# Fitting a minibinder to a DUF6950 domain protein

The binder covers a helix and nearby loops on the target, a DUF6950 domain-containing protein from Sphingomonadaceae. The helix offers methionine, alanine, histidine and arginines, while the loops supply aromatic rings and glutamates.

Target sequence: MDLAARRDATRRTVERFAGHPFVWGRYDCGKMVIAHLRLMGRRPVLGPGGSWKTMAGAHRFARRHGGSGSACLDGWMPGSRIIPAQAIIGDIVEMPGEEPFGAFGVCVGNGRVLAYHEDAEGAAIIQPAQYLGAWRV

Starting design, a helical minibinder of 70 residues: HLLTVHDVMKNRAARRFLLALLDEFFGQNMSDAEKRAFIERKRREFQRRFGDELGNFDWDQLEDDLLNDD

A model of the two together, with the target as the first chain:
């Protein structure tokens, strides 16, 4: 996927999620990552529970898919791990967060990341202080 | 106006409590009666620990989410 296509897909992810109030099952960290992967041309297989509408449903989904968001991403994108410093627009990064959900965001360029943050009502563009991992999408 | 799960998840200690509750709930094979007893026990513990700050949390909605999750 060339840089222009990555920018277009990432712009669409930002337009859909940035500033929209948090809603389990539609506007949450997991659904944001899934929607972005689809815009980038990936086909994440969700299986049972992928239609979660509540925190409980999201928790059960993560439990069924390796117990963490990073395990979900490894299953959806085998062999795609990169060093966080290599992340470019459209890539996924992991930040410190509470298990089993963790904290994941979409790189929007220049060290900025679209992510859910506890001080905001919805997804916001931030500059993370620490990264735990990254995936080339 | 009641606090949602999302509101409660902003409090670090309460977030850890809810995540542990979910691990226990989904990690056991319980009857319907056992599930309701488990939830009531956790509601009382939550009220003791967080009642001053988070006492208006919508436990009825959480119970419904746990028992009727799709």
């Amino acid at each position: 996927m060339d840089l222009a296509a990555r920018r277009d897909a990432t712009r669409r992810t930002v337009e859909r999620f940035a500033g929209h109030p948090f809603v389990w099952g539609r506007y949450d960290c997991g659904k944001m990552v899934i929607a972005h992967l689809r815009l980038m041309g990936r086909r994440p297989v969700l299986g049972p529970g992928g239609s979660w509408k509540t925190m409980a449903g999201a928790h059960r989904f993560a439990r069924r898919h390796g117990g963490s968001g990073s395990a979900c991403l490894d299953g959806w994108m085998p062999g795609s791990r990169i060093i966080p410093a290599q992340a470019i627009i459209g890539d996924i990064v992991e930040m410190p967060g509470e298990e089993p959900f963790g904290a994941f965001g979409v790189c929007v360029g220049n060290g900025r990341v679209l992510a859910y943050h506890e001080d905001a009502e919805g997804a916001a563009i931030i500059q993370p202080a620490q990264y735990l991992g990254a995936w080339r999408v | 106006h009641l606090l949602t799960v999302h509101d409660v998840m902003k409090n670090r200690a309460a977030r850890r409590f809810l995540l542990a509750l979910l691990d226990e709930f989904f990690g056991q094979n319980m009857s319907d009666a056992e599930k309701r007893a488990f939830i009531e026990r956790k509601r009382r513990e939550f009220q003791r620990r967080f009642g001053d700050e988070l006492g208006n949390f919508d436990w009825d909605q959480l119970e419904d989410d746990l028992l009727n999750d799709d």

All structures and binding changes here are computed predictions, not experimental observations. Each candidate is built from the baseline, the best design so far, and compared with it.

## L22D

Problem: Binder Leu22, in helix 2, rests against target Met55, Ala56 and His59. What happens with aspartate there?

Solution: Predicted affinity falls sharply, and no reliable binding arrangement emerges. Aspartate probably removes hydrophobic packing while partly burying a charge.

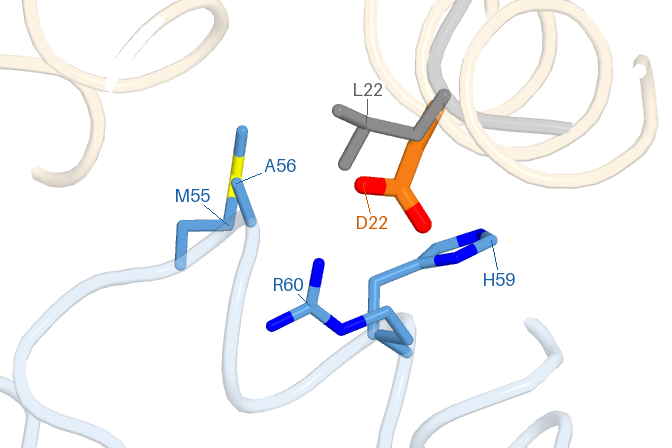
L22D overlaid on the baseline pose, with the old side chain gray, the new one orange, and target Met55, Ala56, His59 and Arg60 blue. Dashes in these pictures mark polar contacts in a single prediction; the text goes by what most predictions agree on, which may be fewer bonds.

## D23Y+G27L+D70Q

Problem: Binder Asp23 hydrogen-bonds to target His59, Gly27 has no lasting partner, and terminal Asp70 grazes target Ser51, Lys53 and Arg60. How do larger, uncharged residues fare?

Solution: Computed binding goes down steeply, leaving the binder's placement uncertain. Added bulk may crowd helix 2, but the substitutions cannot be judged separately.

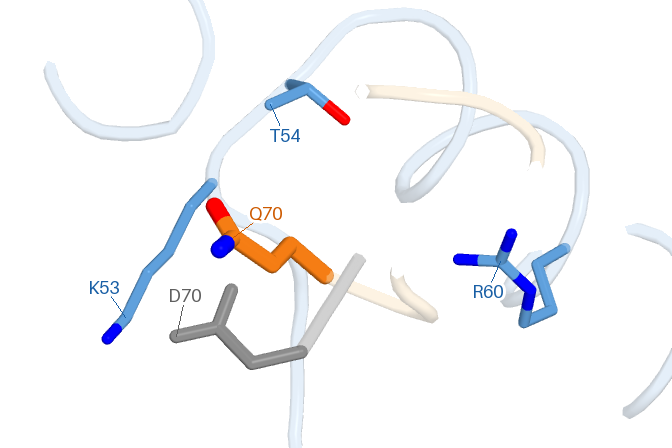
D70Q beside target Lys53, Thr54 and Arg60.

## M9Q+E53R+D70A

Problem: Binder Met9, in helix 1, touches target Met55. Glu53 in helix 3 makes no persistent contact, and Asp70 only skims the surface. What follows from replacing all three?

Solution: Predicted affinity rises, and this candidate becomes the baseline. Gln9 lies against target Trp24 and hydrogen-bonds to it, Arg53 remains unengaged, and Ala70 brushes target Arg60. Elsewhere, binder Arg12 gains a salt bridge to target Glu118, Phe26 reaches target His59, and Leu19 takes over from Leu18 against target Met55. Glutamine's amide plausibly helps, although its contribution is not isolated.

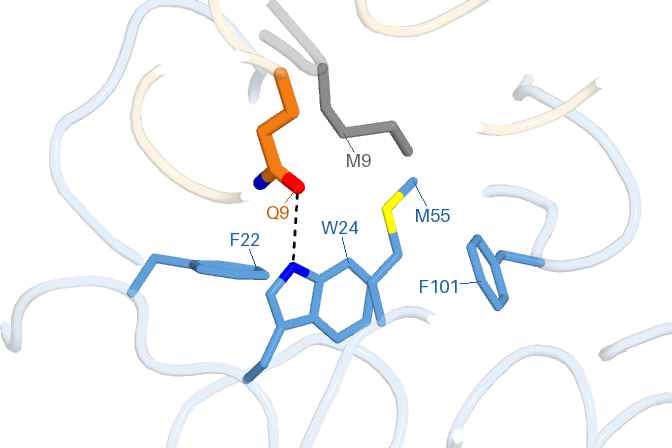
M9Q among target Phe22, Trp24, Met55 and Phe101.

## L18V+L19H+D69S

Problem: Binder Leu18 grazes target Met55, Leu19 nestles against target Met55, Glu98 and Phe101, and Asp69 in the tail has a backbone hydrogen bond with target Arg60. What do these substitutions do?

Solution: The candidate is expected to be a much weaker binder, with no dependable pose. Polar histidine may suit Leu19's largely hydrophobic site poorly.

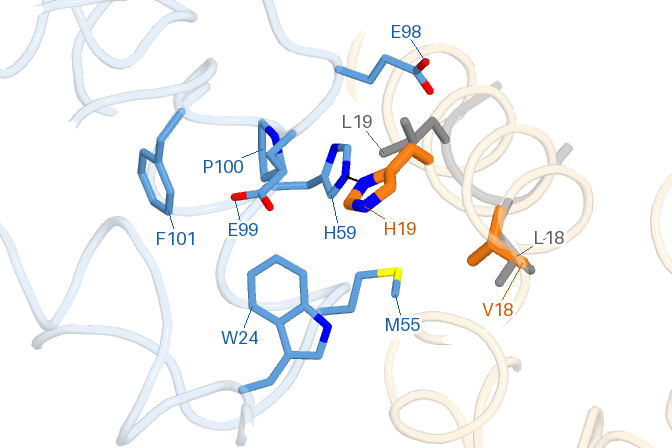
L19H and L18V with target Trp24, Met55, His59, Glu98 and Phe101.

## Q9M+D23N+F26N

Problem: Binder Gln9 bonds to target Trp24, Asp23 lightly touches target His59 and Arg63, and Phe26 spans target Ala56, His59, Arg60 and Arg63. How do methionine and two asparagines compare?

Solution: The modelled interface deteriorates greatly. Met9 returns to target Met55, which binder Leu19 leaves. Both asparagines hydrogen-bond to target His59, and Asn26 touches target Arg63. These bonds apparently cannot make up for the lost ring and Gln9 contacts.

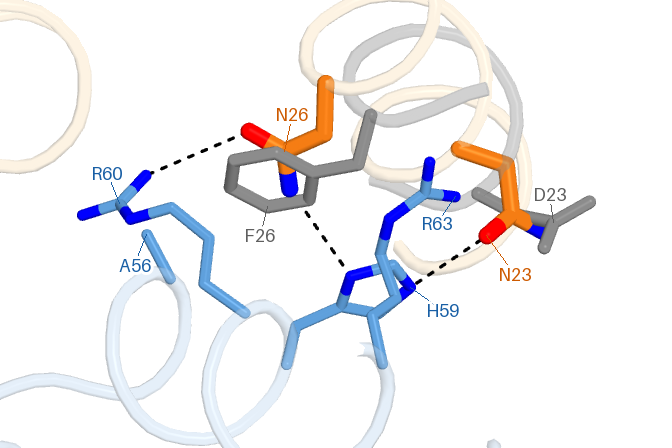
F26N and D23N facing target Ala56, His59, Arg60 and Arg63.

## R12H+D23E+A70W

Problem: Binder Arg12 pairs with target Glu118, while Asp23 and Ala70 make only glancing contacts. What is the effect of changing them together?

Solution: Predicted affinity falls a long way, and the binder cannot be placed with confidence. Mostly neutral histidine would weaken the charge pairing, and tryptophan may crowd the tail.

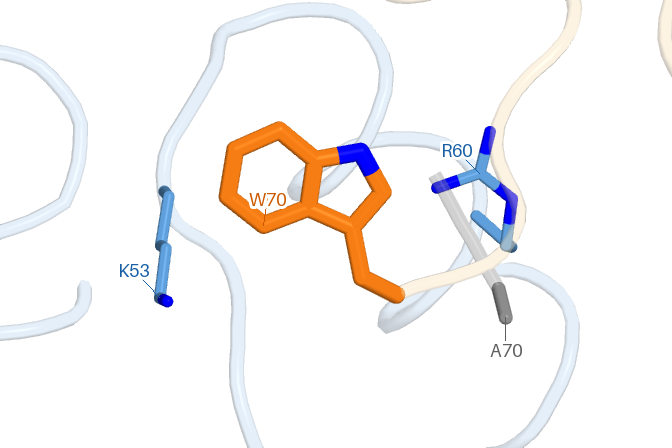
A70W near target Lys53 and Arg60.

## L19K+D65I+A70M

Problem: Binder Leu19 meets target Met55, Glu98 and Phe101, Asp65 in helix 4 touches target Thr54, and Ala70 skims target Arg60. How does this redistribution of charge fare?

Solution: It is expected to reduce affinity greatly, and no clear pose results. Despite the nearby glutamate, lysine may be costly to bury beside methionine and phenylalanine.

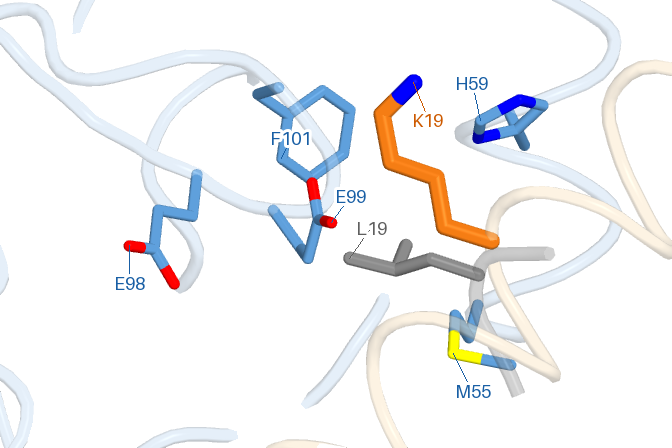
L19K amid target Met55, His59, Glu98, Glu99 and Phe101.

## F26V+D69P+A70I

Problem: Binder Phe26 covers part of the target helix, while Asp69 bonds through the backbone with target Arg60 and Ala70 brushes it. What do three aliphatic replacements bring?

Solution: Computed binding goes down. Val26 scarcely reaches target His59, while Pro69 rests on target Arg60 and Ile70 grazes it. Binder Asp23 gains a salt bridge to target Arg63, but Gln9 loses its hydrogen bond. Valine is probably too small to replace the ring.

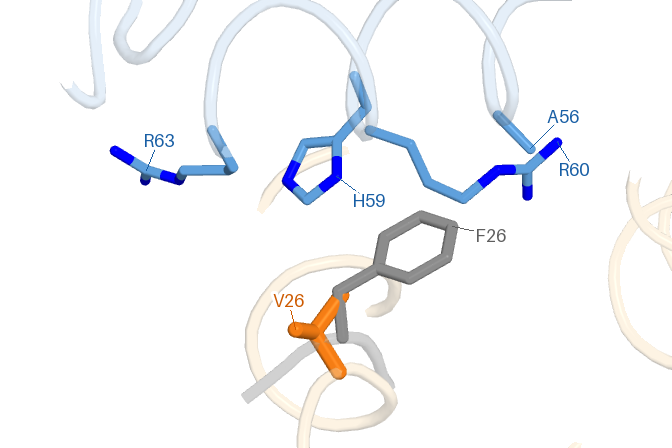
F26V opposite target Ala56, His59, Arg60 and Arg63.

## H6V+L19R+A70D

Problem: Binder His6 leans on target Phe22, Leu19 sits by target Met55, Glu98 and Phe101, and Ala70 lies near target Arg60. Where do these substitutions lead?

Solution: A far weaker binder is expected, and its position is unresolved. Arginine may meet the same difficulty as lysine at position 19, though the other changes could contribute.

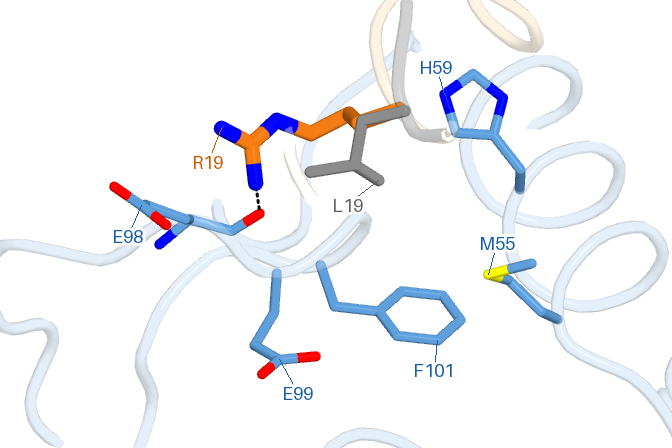
L19R with target Met55, His59, Glu98, Glu99 and Phe101.

## R15F+R16K+A70I

Problem: In helix 2, binder Arg15 forms salt bridges with target Glu98 and Glu118, and Arg16 with target Glu98. Ala70 skims target Arg60. How does the interface respond?

Solution: Predicted affinity falls, and the binder shifts. Phe15 finds no stable partner, Lys16 touches target Glu98 without a salt bridge, and Ile70 gains a backbone hydrogen bond with target Thr54. Helix 1 trades contacts at Val5, His6 and Gln9 for others, suggesting that the arginines help hold the binder in register.

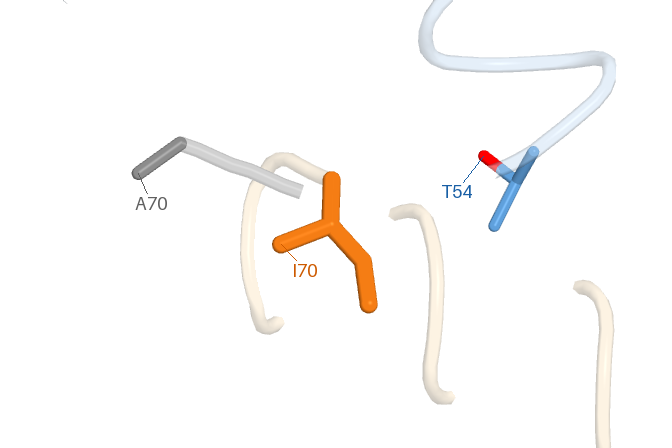
A70I by target Thr54, with the old binder overlaid on the new pose.

## D7E

Problem: Binder Asp7, in helix 1, has no consistent target contact. Does an extra methylene matter?

Solution: Computed binding goes down. Glu7 is likewise unengaged, but binder Gln9 loses its hydrogen bond to target Trp24. The effect seems indirect, and the contacts do not show how it arises.

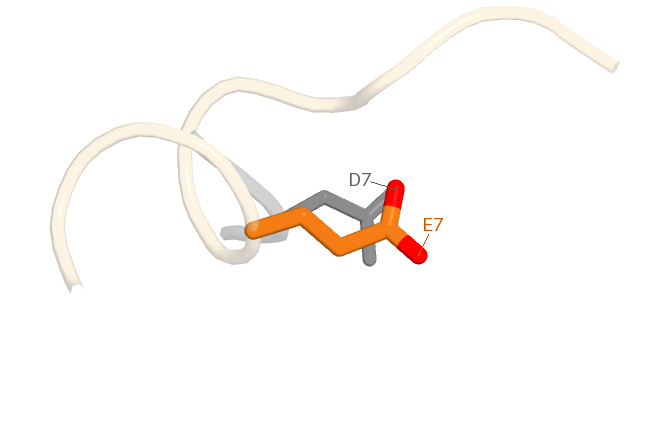
D7E, with no target residue close enough to draw.

## V5W+F26Q+G27D

Problem: Binder Val5 touches target Met55, Phe26 lies along the target helix, and Gly27 just reaches target Arg63. What comes of altering size and polarity here?

Solution: The modelled interface deteriorates severely, with no trustworthy arrangement. Losing the ring at position 26 is one likely cause, and tryptophan may also overfill position 5.

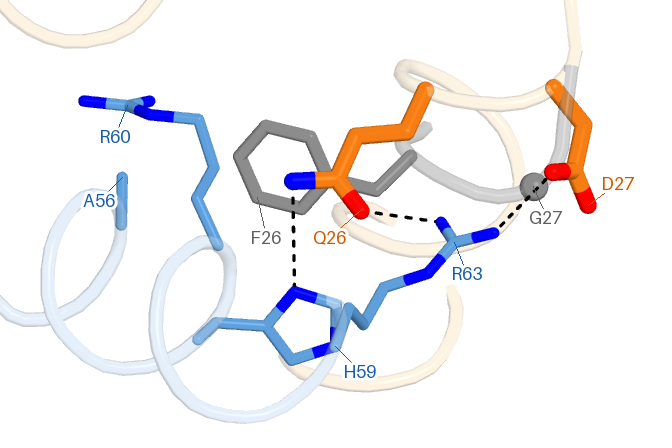
F26Q and G27D beside target Ala56, His59, Arg60 and Arg63.

## D7E+L62F+D64S

Problem: Binder Asp7 in helix 1 and Leu62 and Asp64 in helix 4 all lack lasting target contacts. What does this combination do?

Solution: It is expected to enhance affinity, and all three substitutions join the baseline. None of the new residues engages the target, so contacts do not explain the gain. Since D7E alone is unfavorable, the helix 4 changes may be responsible, perhaps through the binder's own fold.

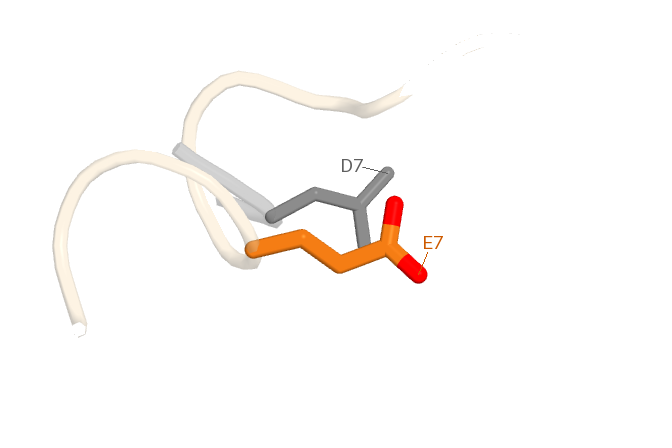
D7E in this combination, with no target residue within drawing range.

## H6I+R12K+L22N

Problem: Binder His6 contacts target Phe22, Arg12 pairs with target Glu118, and Leu22 covers target Met55, Ala56 and His59. How do their replacements perform?

Solution: Computed binding goes down drastically, and no pose is convincing. Like aspartate, asparagine may be too polar for position 22, though it is not tested alone.

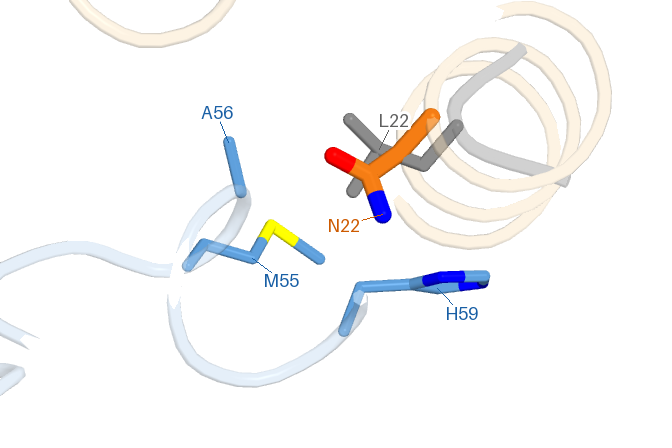
L22N overlaid on the baseline pose, near target Met55, Ala56 and His59.

## L22F+D23H+D65T

Problem: Binder Leu22 sits against the target helix, Asp23 grazes target His59 and Arg63, and Asp65 touches target Thr54. What happens with two rings and a threonine?

Solution: Predicted affinity falls heavily, without a reliable placement. Phenylalanine preserves hydrophobicity, so position 22 may also demand a particular size, unless the accompanying substitutions cause the loss.

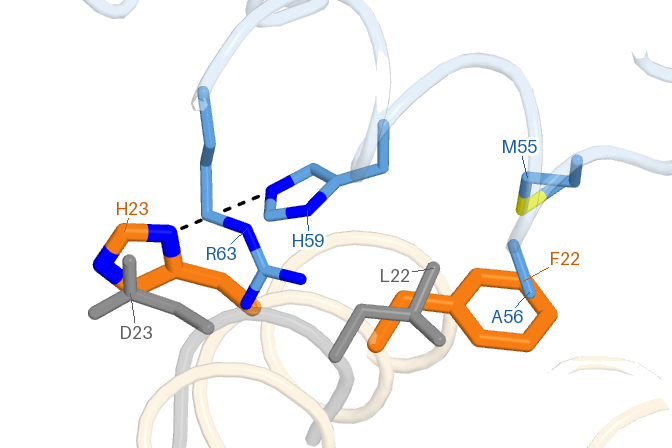
L22F and D23H with target Met55, Ala56, His59 and Arg63.

## L19I

Problem: Binder Leu19 fits against target Met55, Glu98 and Phe101. What does moving its side-chain branch do?

Solution: Computed binding goes up, and Ile19 is carried forward. It touches the same target residues. Isoleucine keeps leucine's size and hydrophobicity, so a closer match of shape is the likely reason.

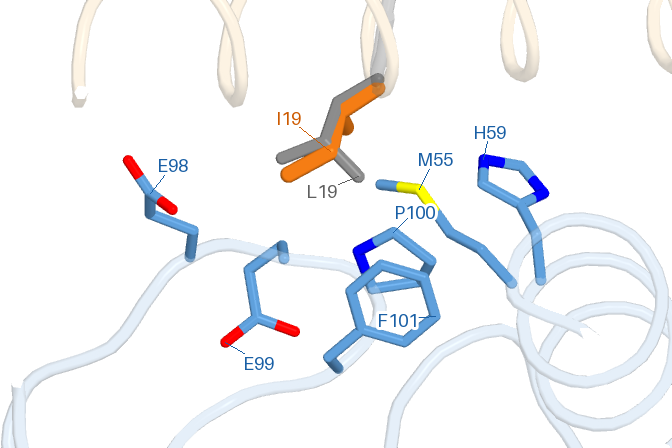
L19I among target Met55, His59, Glu98, Glu99, Pro100 and Phe101.

## D69L

Problem: In this baseline, binder Asp69 touches and hydrogen-bonds to target Thr54 and Gly57, and has a backbone bond with target Arg60. How does leucine compare?

Solution: Predicted affinity is essentially unchanged, and the baseline keeps Asp69. Leu69 retains the backbone bond and lies against target Ala56, Gly57 and Arg60. Nonpolar packing appears to offset the lost side-chain hydrogen bonds.

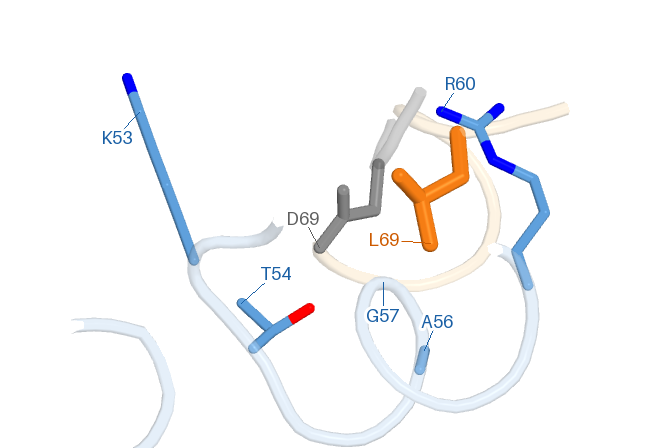
D69L alongside target Lys53, Thr54, Ala56, Gly57 and Arg60.

## What the target wants

The best design carries D7E+M9Q+L19I+E53R+L62F+D64S+D70A. It has a confidently modelled interface and is expected to be a much stronger binder than the starting design.

Final sequence: HLLTVHEVQKNRAARRFLIALLDEFFGQNMSDAEKRAFIERKRREFQRRFGDRLGNFDWDQFESDLLNDA

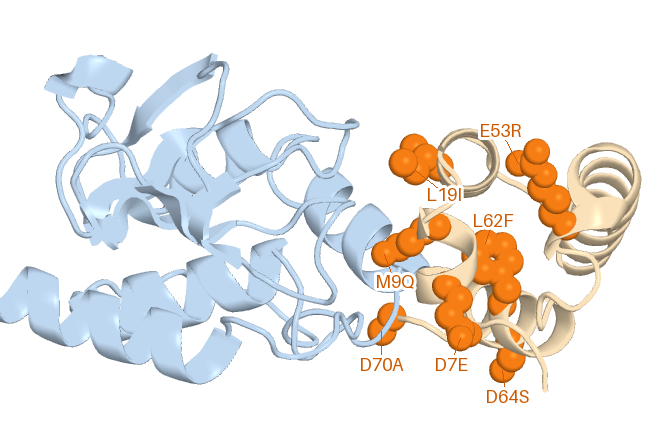
The final complex, with the target pale blue, the binder pale orange and the substituted side chains as orange spheres.

The predictions favor a hydrophobic stripe on binder helix 2: isoleucine at 19 against target Met55 and Phe101, leucine at 22 against target Met55, Ala56 and His59, and phenylalanine at 26 along the target helix. Binder Val5 and Leu18 add further cover for target Met55.

Around this stripe, the favored design places Arg12, Arg15 and Arg16 opposite target Glu98 and Glu118, and Lys10 opposite target Glu121. Binder His6 and Gln9 engage the target's aromatic loop at Phe22 and Trp24, while Asp23 hydrogen-bonds to target His59. Binder position 69 accepts either aspartate's hydrogen bonds or leucine's packing.

The predictions disfavor polar or charged residues in the stripe, a small side chain at 26, and replacing the arginines, though most of that evidence comes from combined substitutions. Positions outside the interface also deserve attention, since changes there move computed binding in both directions.